# Nanobody variants against the Herzog phosphatase

The target was the FCP1 homology domain of the Drosophila melanogaster phosphatase Herzog.

Target sequence: TDMHRKCMVIDLDETLVHSSFKPIPNADFIVPVEIDGTVHQVYVLKRPHVDEFLQKMGELYECVLFTASLAKYADPVADLLDKWNVFRARLFRESCVYYRGNYIKDLNRLGRDLQKIVIVDNSPASYIFHPDNAVPVKSWFDDVTDCELRELIPLFEKL

Starting nanobody, numbered sequentially along the chain: QVQLVESGGGMVQPGGSLRLSCAASGFTFSGSNMHWVRRAPGKGPEWVSTIRGVGGPIYYADSVKGRFTISRDNAKNTLYLQMNSLKPEDTALYYCAKSEFAGDLALFEADYWGQGTQVTVSS

Structure prediction before any mutation:
């Protein structure tokens, strides 16, 4: 069934969530992360409409989480975020190509037809090898009125 | 090779101002999130401010909001921090940093740091 689906590559930080060491009373998740032998609490806010977005995209696309961040942070966040097992794969920093000081998400390495891949990412630097595959999103931090993910659903239903 | 070189530090009285600069090379500066981080004597690093490479918002730690202004000149590959109304607690070694994160998670996984420039605020 997935052979005929397009692949959606989805970024994590500032696309679906925003995270901080600063305690936030209304944090959606708290994730412990070990740094240099010390466990730190990372407070995670979910972008508005992210649950609806992930559920809908999981119905329509083969979804892959692709982040330039380290697995020790991103994997636990994805565990808490992805209650519906939408992500068929999770790719972290080591899967990026380091090019001229930036971590690049090289879509050619995914083993799928490039014409059937879309990337949803807040950072143009991440997709400089494949700008025509991108659906840019604004970076999100804490705006509770943000509707960008919900507004993207009709676009992706047509692709 | 990524290089970040800070300058503009010095001694200043409380209430004074300084402007820090960070010269960047060896990477695509205009596409990168850049940060100012400081380390006070005997303390761990503290995130100060973040500016995104493209069209994004600027963020400040609560302790510096309203007093500090981060900016960048992509044509000169230079990051700036304008510090006004300086307080003794702003005394620290100030670093610029490059990270994939925005905000204070930059402390967690910043890829590159400069050598720092010392800011001392004392009467």
């Amino acid at each position: 069934t997935d052979m005929h689906r397009k692949c959606m590559v989805i970024d994590l930080d500032e696309t679906l969530v925003h995270s901080s060491f600063k305690p936030i009373p209304n944090a959606d998740f708290i994730v412990p992360v070990e740094i240099d032998g010390t466990v730190h609490q990372v407070y995670v806010l979910k972008r508005p409409h992210v649950d609806e977005f992930l559920q809908k995209m999981g119905e329509l696309y083969e979804c892959v989480l692709f982040t330039a961040s380290l697995a020790k942070y991103a994997d636990p966040v994805a565990d808490l975020l992805d209650k519906w097992n939408v992500f068929r794969a999770r790719l972290f920093r080591e899967s990026c190509v380091y090019y001229r000081g930036n971590y690049i998400k090289d879509l050619n390495r995914l083993g799928r037809d490039l014409q059937k891949i879309v990337i949803v990412d807040n950072s143009p630097a991440s997709y400089i090898f494949h700008p025509d595959n991108a659906v840019p999103v604004k970076s999100w931090f804490d705006d509770v009125t943000d509707c960008e993910l919900r507004e993207l659903i009709p676009l992706f239903e047509k692709l | 090779q990524v290089q970040l070189v800070e300058s503009g530090g010095g001694m200043v009285q409380p209430g004074g101002s300084l402007r820090l600069s960070c010269a960047a090379s060896g990477f695509t500066f205009s596409g990168s999130n850049m940060h100012w981080v400081r380390r006070a004597p005997g303390k761990g690093p503290e995130w100060v401010s973040t500016i995104r490479g493209v069209g994004g918002p600027i963020y400040y730690a609560d302790s510096v909001k309203g007093r500090f202004t981060i900016s960048r000149d992509n044509a000169k590959n230079t990051l700036y921090l304008q510090m006004n109304s300086l307080k003794p607690e702003d005394t620290a070694l100030y670093y610029c940093a490059k990270s994939e994160f925005a905000g204070d998670l930059a402390l967690f996984e910043a890829d590159y740091w400069g050598q720092g420039t010392q800011v001392t605020v004392s009467s």

All structures and binding outcomes were computed predictions, not measurements.

## Mutant 1

The nanobody mutation D to E at position 104 reduced predicted target engagement relative to the starting design, the first baseline. In CDR3, D104 had rested against target S20 and F21, hydrogen bonding to S20 and the backbone of F21 and K22. The mutant could not be placed reliably. Since glutamate keeps the charge, its extra length probably spoiled that geometry.

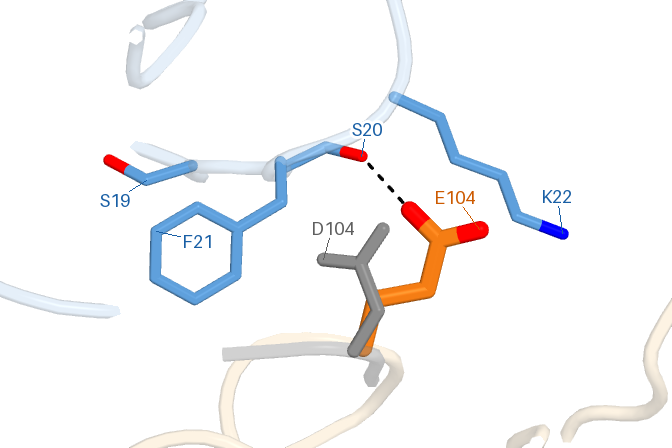
D to E at position 104 near target S20, F21 and K22, with the old side chain gray, the new orange and target residues blue. In every panel, a dashed line is a polar contact in that particular model; the description keeps to bonds found in a majority of the models.

## Mutant 2

S to D at position 32 with E to K at position 100 merited a look because it impaired predicted binding. Binder S32 had hydrogen bonded to target N102, while E100 lay against target A68 and Y103. No dependable complex emerged, and the effects of the two charge changes could not be separated.

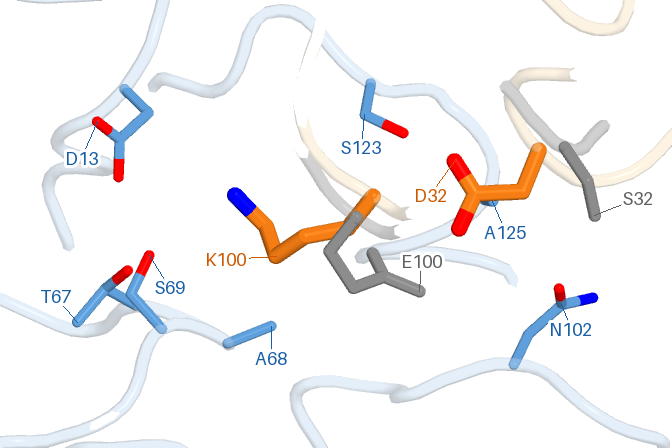
S to D at position 32 and E to K at position 100, near target A68, S69 and N102.

## Mutant 3

The mutant with G to L at position 31 and R to N at position 52 was expected to bind far more tightly, and became the baseline. In CDR1, G31 had only grazed target N102 and A125, whereas leucine packed against target A125 and I128. In CDR2, N52 gave up arginine's hydrogen bond to target S139 and its packing there and on F141. Binder K98 also stopped packing against target G101. The new hydrophobic contact plausibly outweighed these losses, although neither mutation was tested alone.

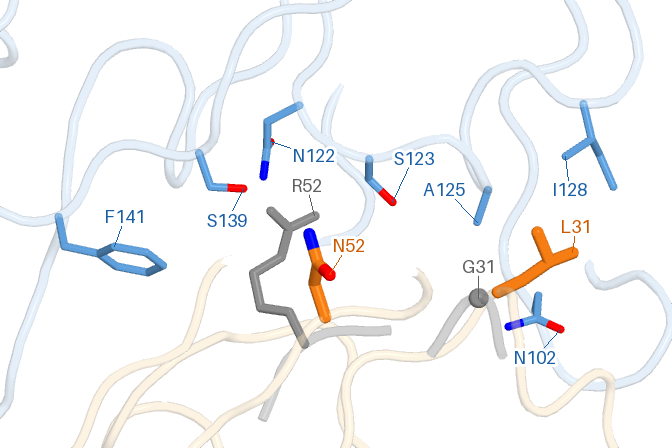
G to L at position 31 and R to N at position 52, near target A125, I128, S139 and F141.

## Mutant 4

In silico, P to A at position 57 improved affinity, and it was carried forward. Proline had lain against target S139 and F141, while alanine scarcely reached S139. The contacts did not explain the gain; removing proline may have relaxed the CDR2 backbone.

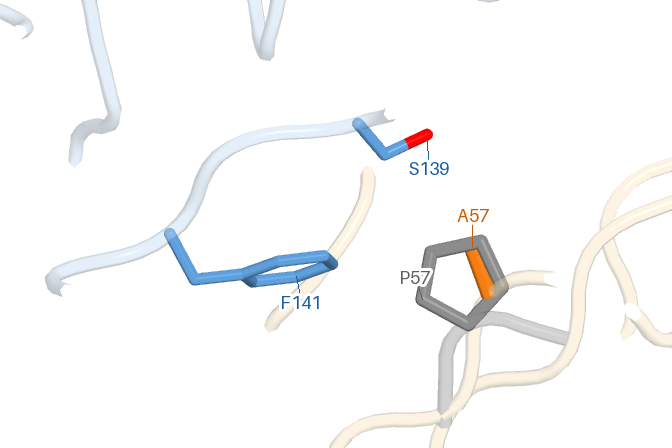
P to A at position 57, beside target S139 and F141.

## Mutant 5

L to D at position 31 with D to G at position 104 greatly reduced predicted engagement. No reliable binding mode was found. Aspartate would bring charge to the nonpolar target residues A125 and I128, and glycine lacks the carboxylate that suited target residues 20 to 22. Either could account for the loss.

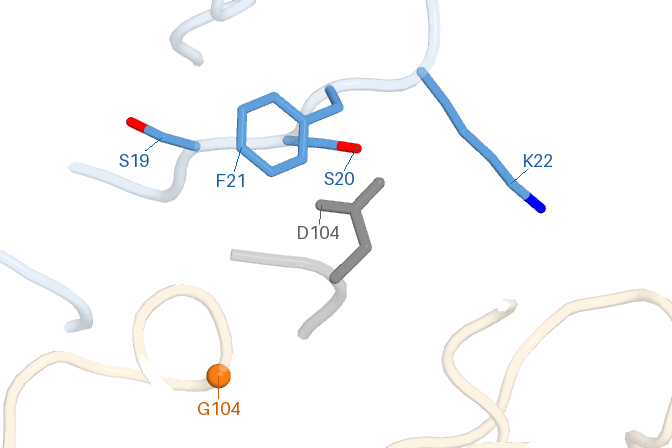
D to G at position 104, overlaid on the baseline pose near target S20, F21 and K22.

## Mutant 6

E to S at position 100 with D to E at position 104 was notable for severely impairing predicted binding. The complex was too uncertain to assign contacts. Serine may have lost glutamate's packing against target Y103, but E104 had already been unfavorable alone.

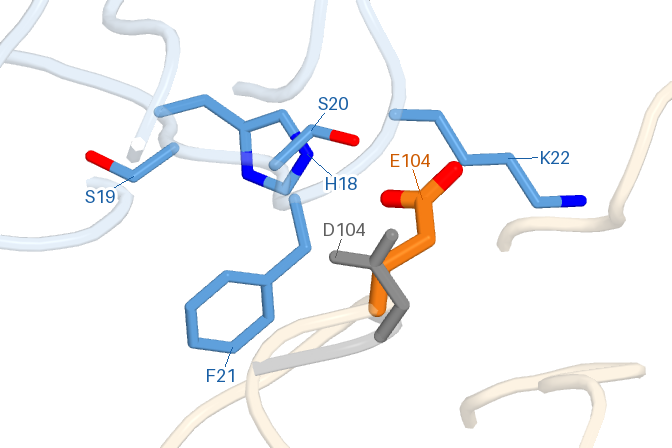
D to E at position 104, beside target H18 through K22.

## Mutant 7

The mutant with L to I at position 31 and L to Y at position 105 was expected to bind far less tightly. Binder L105 had nestled among target S19, S20, F21, V42 and Y73, and the mutant lacked a trustworthy pose. Tyrosine may have overfilled this site, or isoleucine's different branching may have fitted target A125 and I128 poorly.

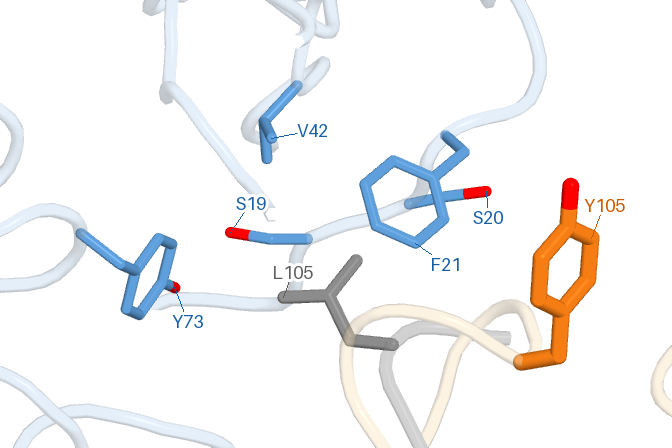
L to Y at position 105, overlaid on the baseline pose near target F21, V42 and Y73.

## Mutant 8

With T to W at position 28 and D to Y at position 104, computed affinity declined steeply. The binder's placement was unresolved. T28 had bonded backbone to backbone with target R100, which tryptophan could in principle also do. Suspicion therefore fell more on the ring replacing D104's compact carboxylate, though neither mutation was isolated.

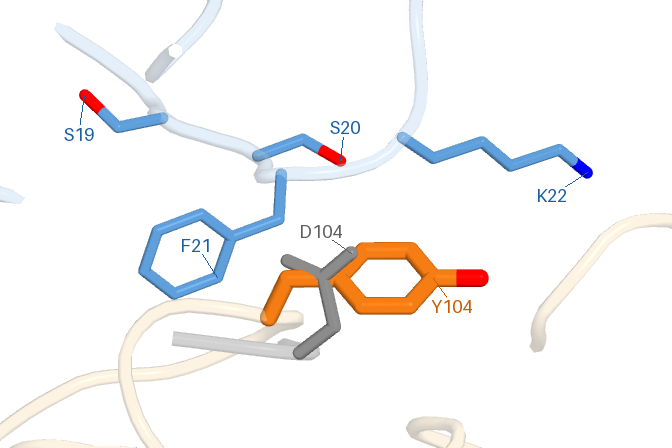
D to Y at position 104, beside target S19 through K22.

## Mutant 9

Y to N at position 59 left predicted engagement comparable to the baseline, and was not kept. Both side chains lay against target F141, suggesting that this contact did not need an aromatic partner.

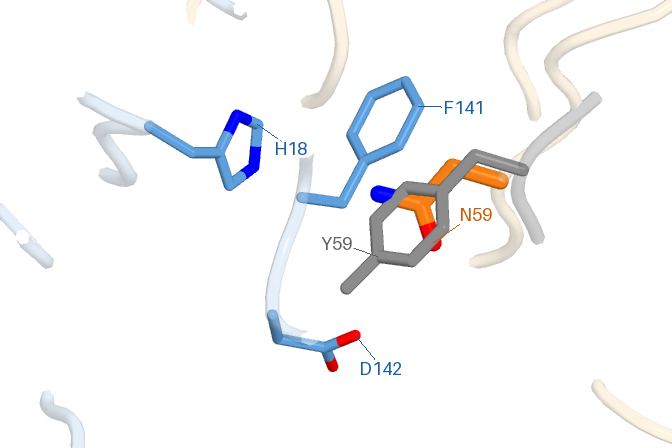
Y to N at position 59, near target H18, F141 and D142.

## Mutant 10

K to N at position 98 with D to V at position 104 deserved attention because it sharply weakened predicted binding. Binder N98 lost lysine's hydrogen bond to the target G101 backbone. V104 touched target F21 and V42 but made none of aspartate's hydrogen bonds.

The binder also shifted. Its V2 met target G101 and its N33 hydrogen bonded to target N122 and S139, while its F101 left target S69 and Y73 and its A102 left target F141. The new contacts apparently did not compensate.

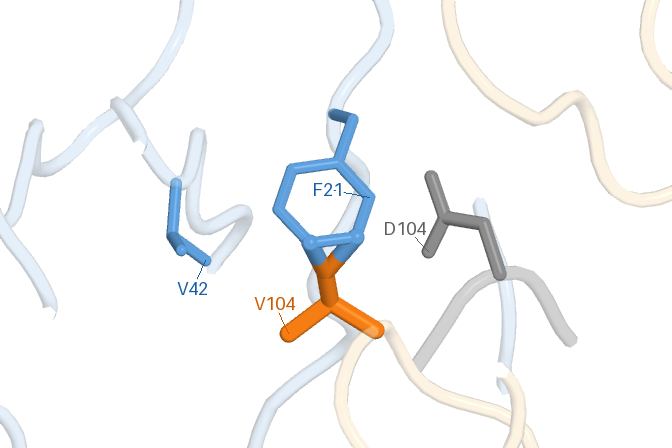
D to V at position 104 near target F21 and V42, with the old binder overlaid on the new pose.

## Mutant 11

The mutant with L to M at position 105 was expected to bind about as well as the baseline, which stayed unchanged. Methionine preserved the contacts with target S19, S20, F21, V42 and Y73, probably because it is flexible, nonpolar and close to leucine in size.

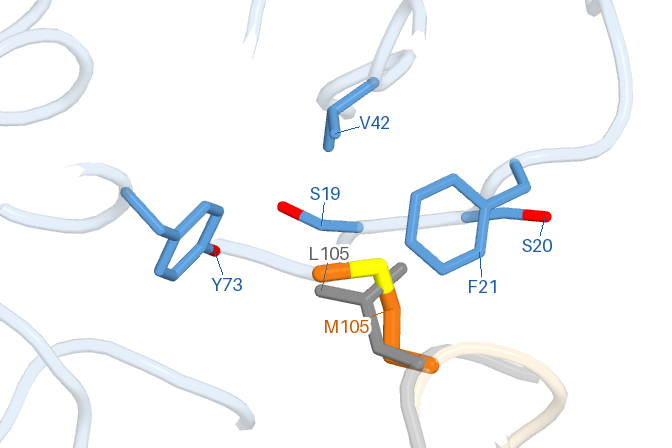
L to M at position 105, among target S19, S20, F21, V42 and Y73.

## Mutant 12

In silico, F to Y at position 27 with D to Y at position 104 lowered affinity greatly. No credible pose was obtained. Binder F27 had rested on target G101, but any effect of its added hydroxyl was confounded by the removal of D104's carboxylate.

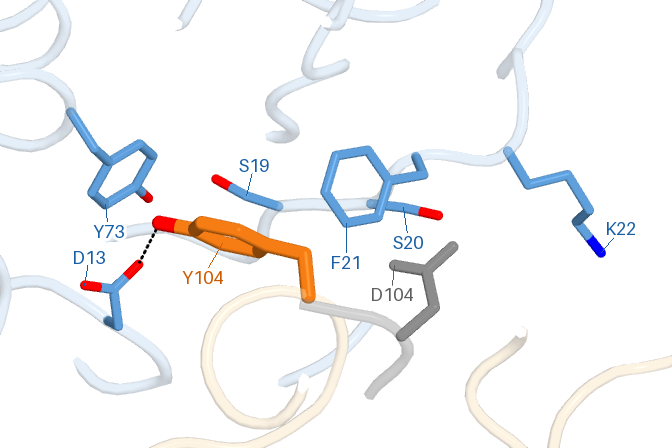
D to Y at position 104, near target D13, S20, F21, K22 and Y73.

## Mutant 13

S to Q at position 32 with F to T at position 108 strongly reduced predicted engagement. Binder Q32 kept the hydrogen bond to target N102, and K98 regained packing against target G101. However, F108 had spanned target F21, V33, I35 and K72, whereas threonine reached only F21 and I35. Poorer coverage of this largely hydrophobic patch was the likelier, though unproven, cause.

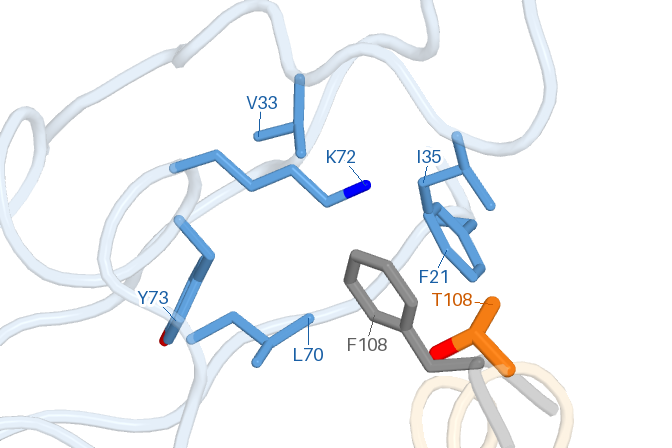
F to T at position 108, near target F21, V33, I35 and K72.

## Mutant 14

F to N at position 27 was instructive because it badly impaired predicted binding. Phenylalanine had contacted target G101, and the mutant could not be positioned with confidence. That modest contact hardly explained so large a loss, so the ring may also have supported the shape of CDR1.

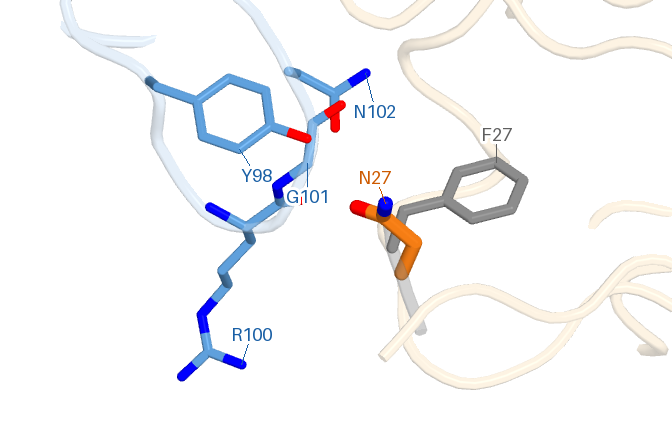
F to N at position 27, overlaid on the baseline pose near target Y98, R100, G101 and N102.

## Mutant 15

The mutant with N to R at position 52 and V to D at position 54 was expected to bind far more tightly, and became the baseline. Neither old residue had made a consistent contact. The restored R52 hydrogen bonded to target S139 and the N122 backbone and packed against P124, which D54 only brushed. Binder T28 gained a backbone hydrogen bond to target N102, while A102 lost contact with target F141. Arginine's reach and hydrogen bond donors offered a plausible explanation, but a contribution from D54 could not be excluded.

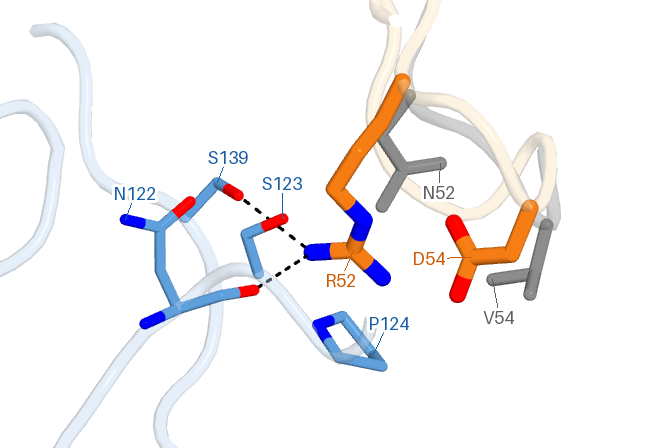
N to R at position 52 and V to D at position 54, near target N122, P124 and S139.

## Mutant 16

With F to W at position 108, computed affinity fell far below the baseline. Tryptophan kept contact with target F21, V33 and I35, lost V42, and reached L70, K72 and Y73. Meanwhile, binder R52 lost its hold on target N122 and P124. The larger ring may have nudged the binder, gaining local contacts at the expense of others.

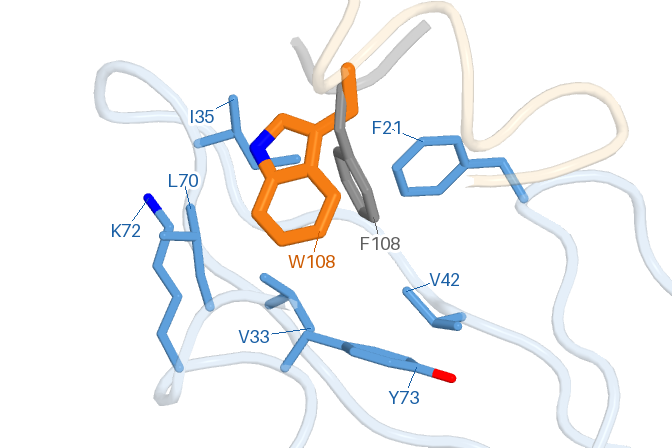
F to W at position 108, among target F21, V33, I35, V42, L70, K72 and Y73.

## Mutant 17

T to Y at position 28 with Y to F at position 59 greatly reduced predicted engagement. Binder Y28 kept its backbone bonds, packed against target Y99 and R100, and added a hydrogen bond to R100. Binder F59 stayed on target F141 but exchanged H18 for S139. These contacts did not explain the decline.

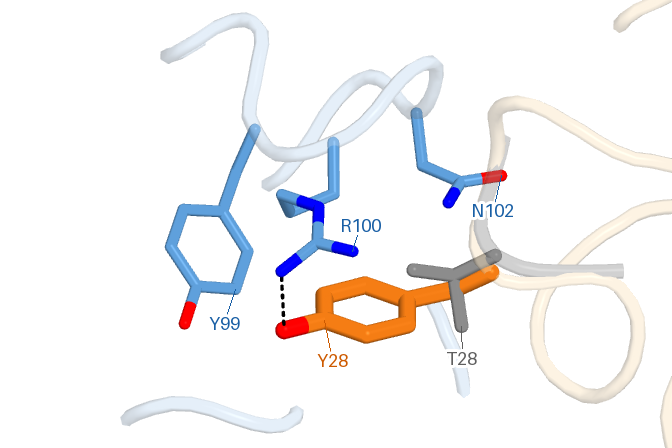
T to Y at position 28, near target Y99, R100 and N102.

## Mutant 18

T to Q at position 28 with A to R at position 102 was of interest because it severely weakened predicted binding. The binding mode became uncertain. Binder A102 had sat against target E14, so arginine might have been expected to form a salt bridge. It may instead have lacked room, or Q28 may have disturbed the backbone bonds to target R100 and N102.

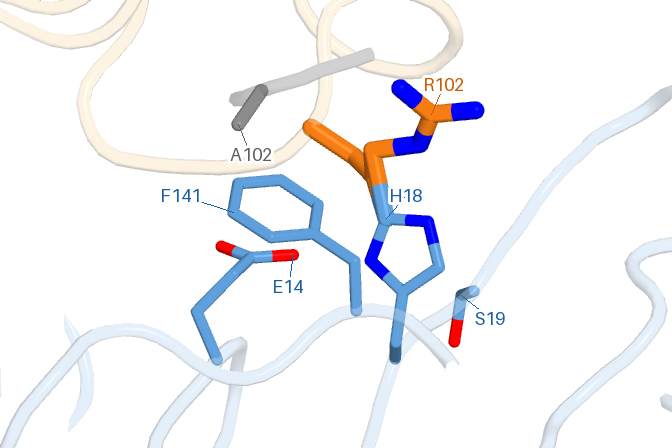
A to R at position 102, near target E14, H18, S19 and F141.

## The final design and the target's preferences

Mutant 15 ranked best, with predicted binding far better than the start. It carried G to L at position 31, V to D at position 54 and P to A at position 57, with position 52 back to arginine.

Final sequence: QVQLVESGGGMVQPGGSLRLSCAASGFTFSLSNMHWVRRAPGKGPEWVSTIRGDGGAIYYADSVKGRFTISRDNAKNTLYLQMNSLKPEDTALYYCAKSEFAGDLALFEADYWGQGTQVTVSS

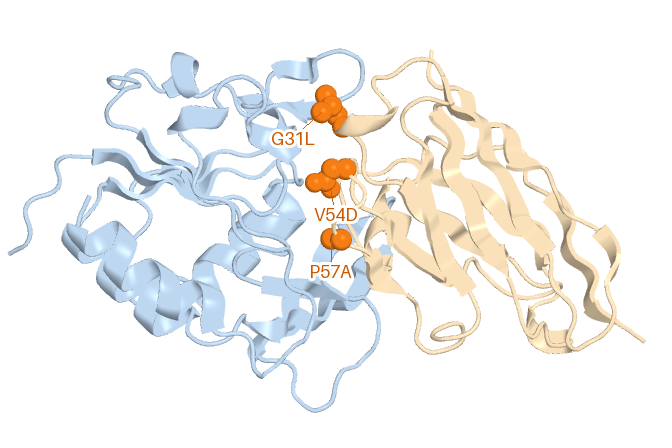
The final complex, with the target pale blue, the binder pale orange and side chains that differ from the start as orange spheres.

In CDR3, the predictions favored a short carboxylate at position 104 to hydrogen bond with target S20 and F21; every mutant that replaced it fared worse. They favored leucine or methionine at 105, and phenylalanine at 108 against target F21, V33, I35 and V42. Binder F101 on target S69 and Y73, and the E109 salt bridge to target R93, also formed part of the interface but were never varied.

In CDR1 and CDR2, the best model combined F27, backbone bonds from T28, a hydrophobic L31 on target A125 and I128, and R52 reaching target N122 and S139, accompanied by D54. Alanine was preferred to proline at 57, and position 59 tolerated asparagine.

The predictions argued against lengthening D104, enlarging F108 or putting asparagine at 27. On the weaker evidence of paired mutations, they also discouraged a small residue at 108, charge at 31, and bulkier side chains at 28, 102 and 105.